User: The target is an intein from Cyclobacteriaceae.

Target sequence: MERAFDFNQNIPQQSKILDTPVQLQNQHLIIQNDLANQVIGEERQTYAAMMPEERKILLTKASNKAFKAKFKPIMLFVKQKNIKGDKSISLQEFFADHPDLSQENQVLKYSFDEKEGILEIHIL

Starting minibinder sequence: SEEEGNMNLEEFEFAFDFAERRGFNDDQIEQFLRFLRRERRRKGIESSEELYRAVERIFREFLRSQ

In silico complex, binder last:
Amino acid sequence: MERAFDFNQNIPQQSKILDTPVQLQNQHLIIQNDLANQVIGEERQTYAAMMPEERKILLTKASNKAFKAKFKPIMLFVKQKNIKGDKSISLQEFFADHPDLSQENQVLKYSFDEKEGILEIHIL
Amino acid sequence: SEEEGNMNLEEFEFAFDFAERRGFNDDQIEQFLRFLRRERRRKGIESSEELYRAVERIFREFLRSQ
């Protein structure tokens, strides 16, 4: 009975990873190729605003000057996760600094503001 | 602490190219860039020019720490 509540959480991790655009795996943020292309483009870096008190991370292209002025972001390295072009961004330092935030492998809620080019990601 | 040692775009591209030309793969480059950011903070390197002058020594320190 209680396990029925968690049916989606009982889905094999690989299936959830393949089916969802934004995930946390082994303290790495994983973003599906199509979404990553919209948010980051082809660059090997991204601007990231780390907002631990609000349980959010904002991502955008490293060329987004308005974002830089507003949020004073850091620059994070973007790795290619697989041949499909999914991207991986380490959050190991972020979680080391904020151990109260959940590091468990999970699907993350997100929203993408296409007008401003900003991906908002929610951390539990 | 995320803002300390932060690199601007020019600095990032410089350090990325530095490591890539020495044969580092993406994981190694990420580890080096993280190390470089921490060492910049620890050593109080504020300007880009100072960072560029220090990168070879910091790289050698990184190799020894591996």

All structures and binding effects here are computed predictions, not measurements.

What happens to predicted affinity when E30->L is introduced into the binder?

Advisor: Predicted affinity falls. The mutation removes a negative charge from helix 2, but neither design has a reliable placement on the target, so contacts cannot explain the loss. The starting design remains the reference.

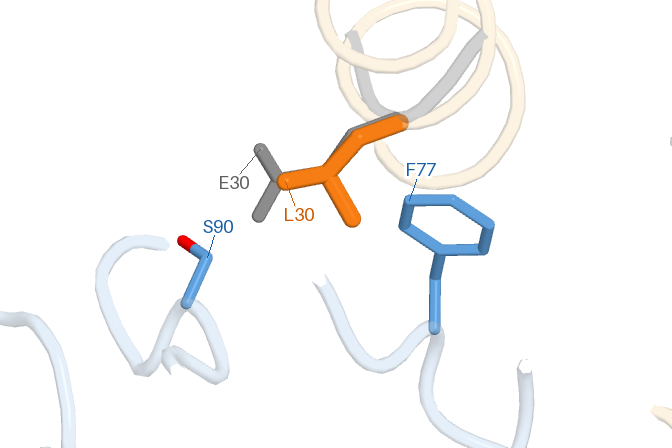
E30->L near target F77 and S90, with the old binder laid onto the new pose, the old side chain gray, the new one orange and target residues blue. Only one of the repeated predictions is pictured each time, with dashes for its possible hydrogen bonds; the discussion ignores those that don't recur across predictions.

User: Is the binder predicted to be worse than the reference after N6->F?

Advisor: Yes, it is predicted to bind worse. A small polar loop residue becomes aromatic, but both poses are uncertain and the cause is unclear.

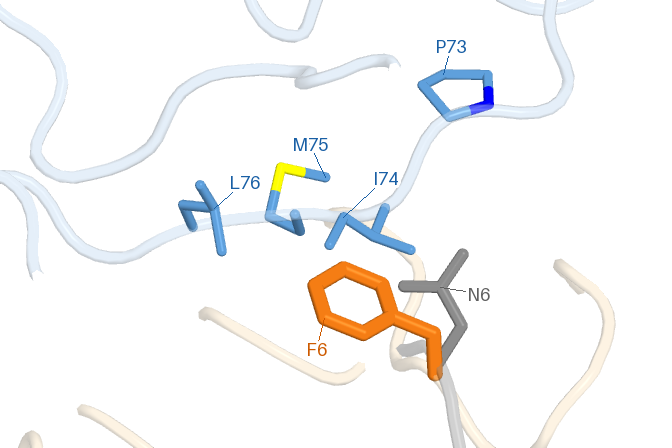
N6->F beside target P73, I74, M75 and L76.

User: Judge the D26->W variant: does modelled binding drop?

Advisor: Yes, modelled binding drops. A bulky indole replaces a short acid in helix 2, again with no dependable contacts to interpret.

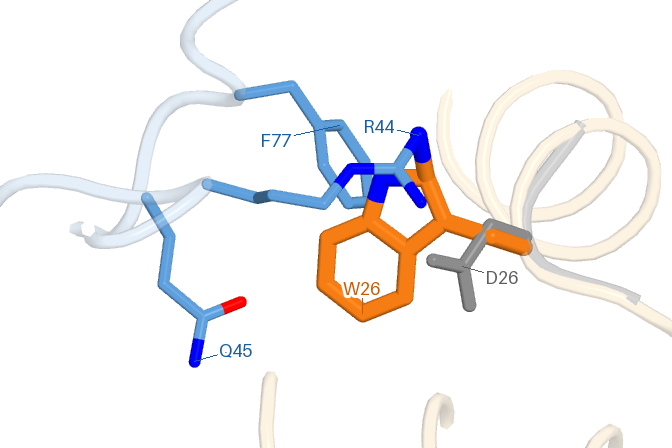
D26->W near target R44, Q45 and F77, with the old binder laid onto the new pose.

User: How is E3->L expected to change binding?

Advisor: It is expected to boost binding. The binder now adopts a well-defined pose, with L3 in its loop resting against target I74. Leucine probably suits that nonpolar neighbor better than charged glutamate does. This variant becomes the reference.

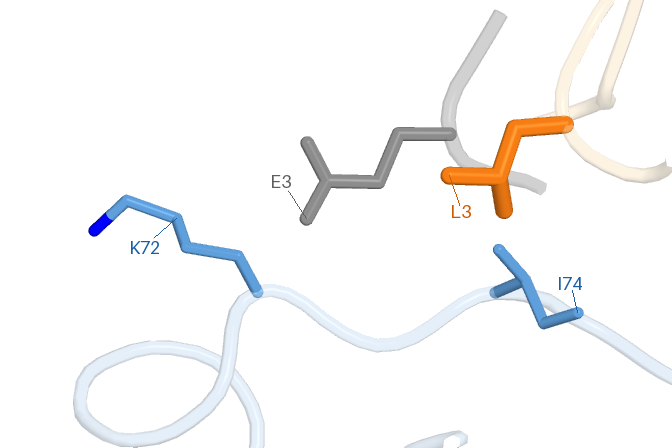
E3->L beside target K72 and I74.

User: Is predicted binding increased, decreased or unchanged by L3->I?

Advisor: Decreased, in the prediction. Binder L3 touches target I74, whereas isoleucine leaves the pose uncertain. Both are hydrophobic and equal in size, which suggests that the position of the branch matters. The reference keeps L3.

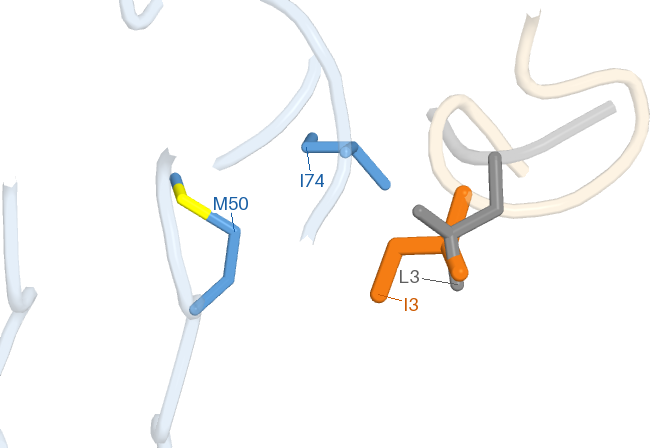
L3->I beside target M50 and I74.

User: With L3 in place, should E30->L be considered a predicted gain of binding?

Advisor: No, it brings a large predicted loss. In the reference, binder E30 lies against target F77 and K79 and forms a salt bridge with the lysine. Leucine cannot pair with that charge, which may be why the variant has no settled placement.

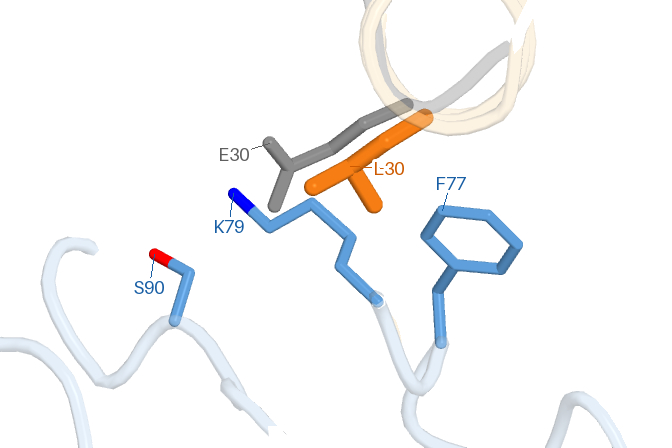
E30->L laid onto the earlier pose, with target F77, K79 and S90.

User: What happens to computed affinity with F12->V?

Advisor: Computed affinity falls sharply. Binder F12, in helix 1, nestles among target R44, Q45, M75 and F77. Valine is probably too short to cover that surface, and the pose becomes unreliable.

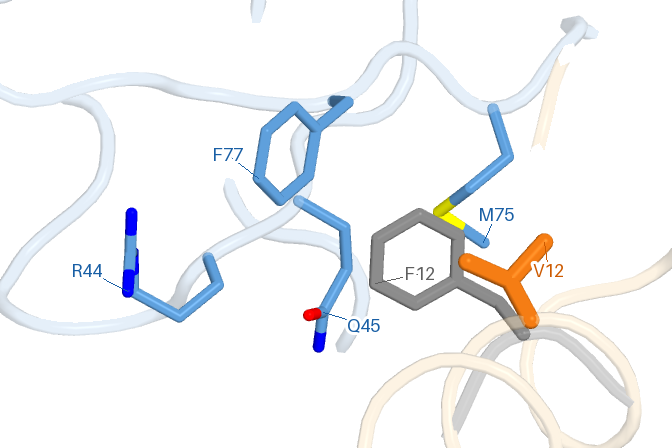
F12->V laid onto the earlier pose, with target R44, Q45, M75 and F77.

User: Is D26->Y expected to make a worse binder than the reference?

Advisor: Yes, it is expected to bind far worse. Binder D26 forms a salt bridge with target R44, touches F77 and K79, and hydrogen-bonds to the backbone of Q80. With tyrosine, no clear binding mode emerges. A compact acid seems to suit this positively charged spot better than a large neutral ring.

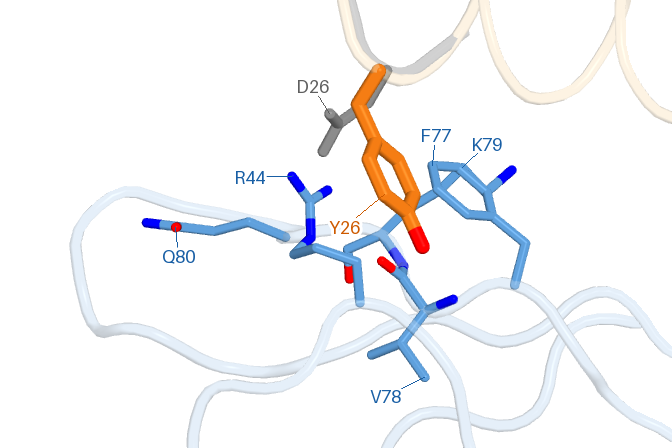
D26->Y laid onto the earlier pose, with target R44, F77, V78, K79 and Q80.

User: Judge I29->S: does predicted binding drop?

Advisor: Yes, predicted binding drops steeply. Binder I29, in helix 2, leans on target F77, while the serine variant cannot be placed with confidence. A small polar side chain likely gives that ring too little nonpolar cover.

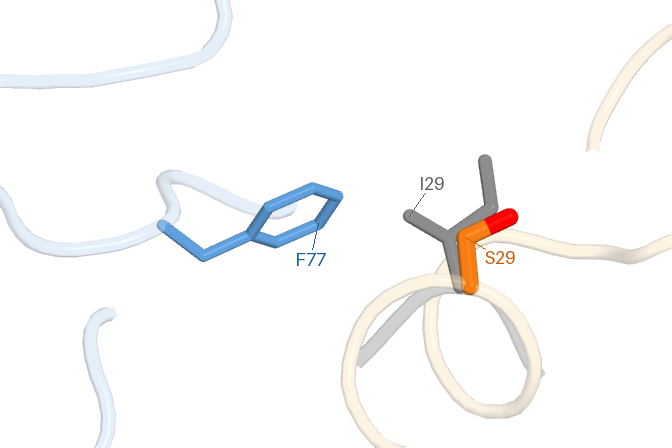
I29->S beside target F77.

User: Briefly, how does F16->W change modelled binding?

Advisor: It severely erodes modelled binding. Binder F16, in helix 1, sits against target R44 and F77, and tryptophan leaves the pose in doubt. The larger ring may not fit there.

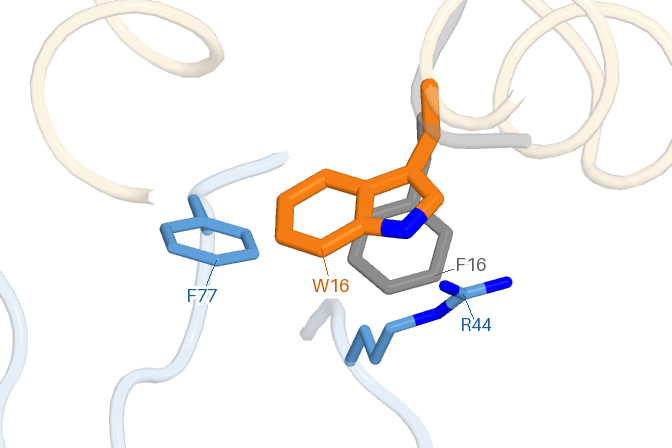
F16->W beside target R44 and F77.

User: Classify the predicted effect of F16->V on binding: increased, decreased or unchanged?

Advisor: Predicted binding is greatly increased. Binder V16 keeps the contact with target F77 but gives up R44, which now forms a salt bridge with binder E20. Binder F12 also trades its contact with target R44 for one with L76.

Taken with the tryptophan result, this suggests that large rings crowd the site, while valine leaves room for the charge pair. This variant, carrying L3 and V16, becomes the reference.

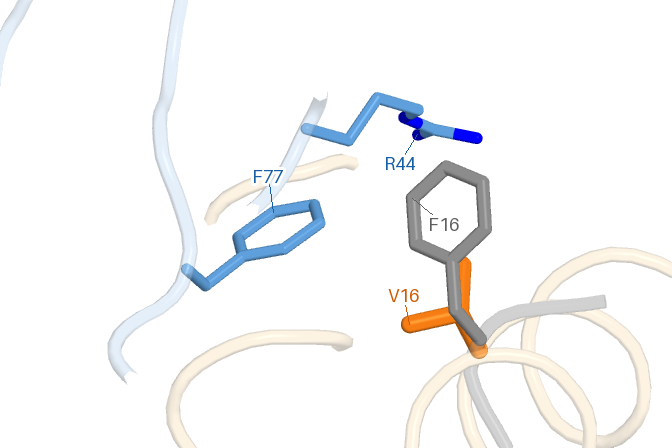
F16->V beside target R44 and F77.

User: On this reference, does N6->F count as a predicted gain-of-binding variant?

Advisor: No, it is predicted to lose binding. Binder N6 touches target I74, but phenylalanine finds no lasting partner. Binder L3, F12 and R34 also lose contact with target I74, L76 and E93, respectively, although binder D26 gains a hydrogen bond to the backbone of target Q80. The ring may disturb how the loop sits.

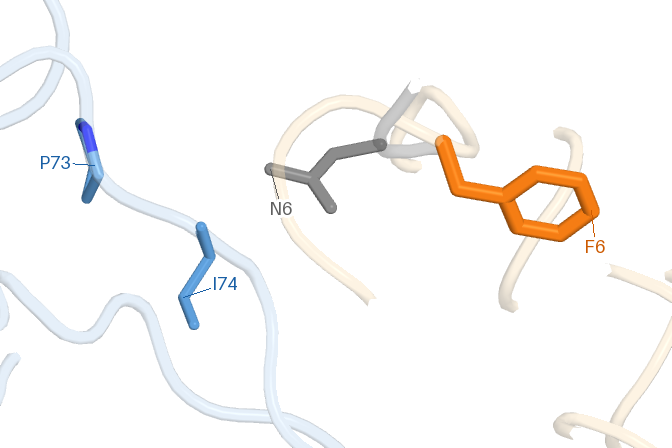
N6->F beside target P73 and I74.

User: What happens to expected affinity when F12->R is introduced?

Advisor: Expected affinity falls a long way. Binder F12 now contacts target Q45, M75, L76 and F77, and arginine yields no trustworthy pose. A flexible, charged side chain is probably a poor match for this largely nonpolar patch.

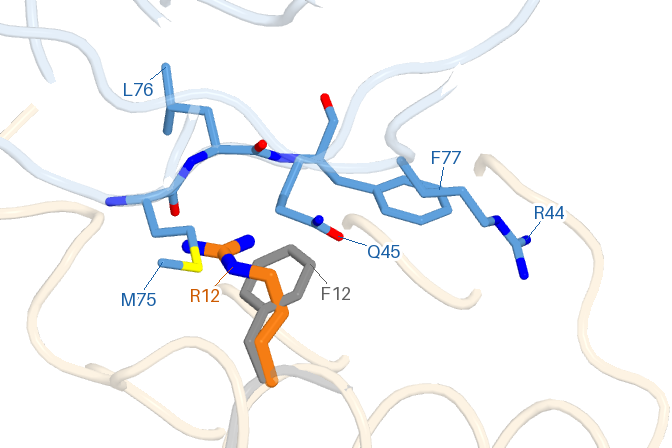
F12->R laid onto the earlier pose, with target R44, Q45, M75, L76 and F77.

User: Is the binder modelled as worse than the reference after F12->I?

Advisor: Yes, it is modelled to bind much worse. Binder I12 keeps target M75 but loses Q45, L76 and F77. Elsewhere, binder D26 gains a hydrogen bond to the backbone of target Q80, and binder R34 stops packing against target E93. Since valine and isoleucine both fare badly, hydrophobicity alone seems insufficient without the reach and flat face of phenylalanine.

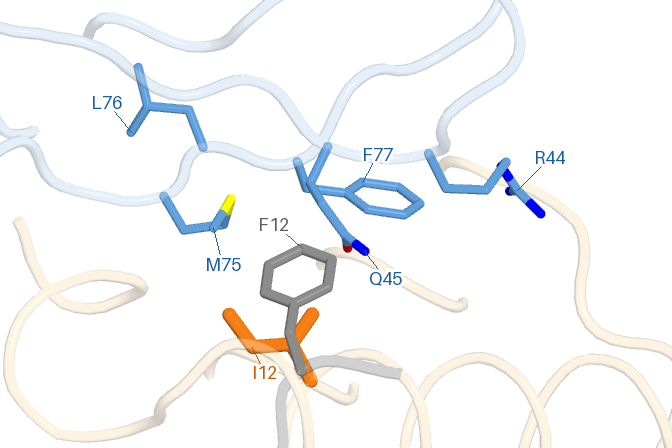
F12->I beside target R44, Q45, M75, L76 and F77.

User: Judge the R34->I variant: does computed binding drop?

Advisor: No, computed binding climbs substantially. Binder R34, in helix 2, hydrogen-bonds to target S90, lies along Q92 and E93, and forms a salt bridge with E93. Isoleucine keeps the packing and loses both polar links. Meanwhile, binder E30 leaves target F77, settles against H28 and S90, and hydrogen-bonds to H28.

The shorter side chain may make room for E30 to rearrange, outweighing the lost salt bridge. I34 joins L3 and V16 in the reference.

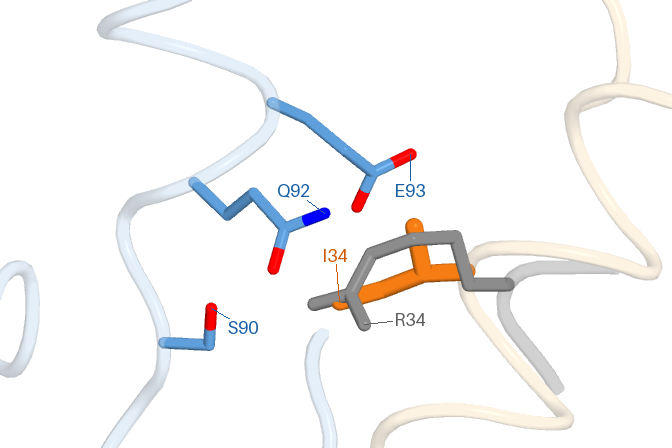
R34->I beside target S90, Q92 and E93.

User: Explain briefly how N6->S affects predicted binding.

Advisor: It leaves predicted binding about as is. In this reference, binder N6 hydrogen-bonds to the backbone of target P73 and rests on I74, whereas serine only grazes I74. Those asparagine contacts therefore appear to add little. The reference keeps N6.

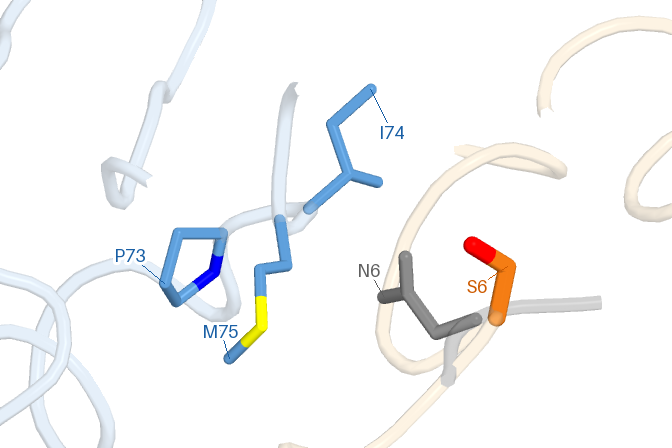
N6->S beside target P73, I74 and M75.

User: Which design ranks best overall?

Advisor: The variant combining E3->L, F16->V and R34->I, which is predicted to bind far better than the starting design and has a confidently modelled interface.

Its sequence: SELEGNMNLEEFEFAVDFAERRGFNDDQIEQFLIFLRRERRRKGIESSEELYRAVERIFREFLRSQ

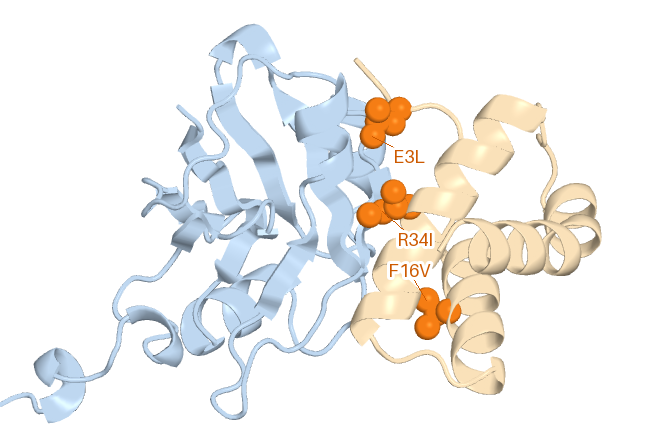
The whole final complex, with the target pale blue, the binder pale orange and the side chains that differ from the start as orange spheres.

User: What does this target want from a binder?

Advisor: The predictions favor a nonpolar core around target F77, formed by binder F12, V16, I29 and L33. Among the residues tried, position 12 needs phenylalanine, which also reaches target Q45, M75 and L76. Position 16 prefers compact valine, and position 29 prefers isoleucine to serine. Beyond the core, the predictions favor leucine at binder position 3, against target I74 and F94, and isoleucine at 34, against target Q92 and E93.

They also favor acids facing the target's positive charges: binder D26 and E20 pair with target R44, and binder E30 and D27 with target K79. Further contacts join binder L9 to target Q45 and M75, binder Q31 to target Q92, and binder R37 to target E93 and the M75 backbone. Binder L9, E20, D27, Q31, L33 and R37 are never mutated, so their importance is inferred from the structure alone.

The predictions disfavor replacing the binder's acids at 26 or 30 with aromatic or nonpolar residues, losing the ring at 12, placing a large ring at 16, or using isoleucine at 3. Binder position 6 accepts a small polar side chain, either asparagine or serine, but fares worse with phenylalanine.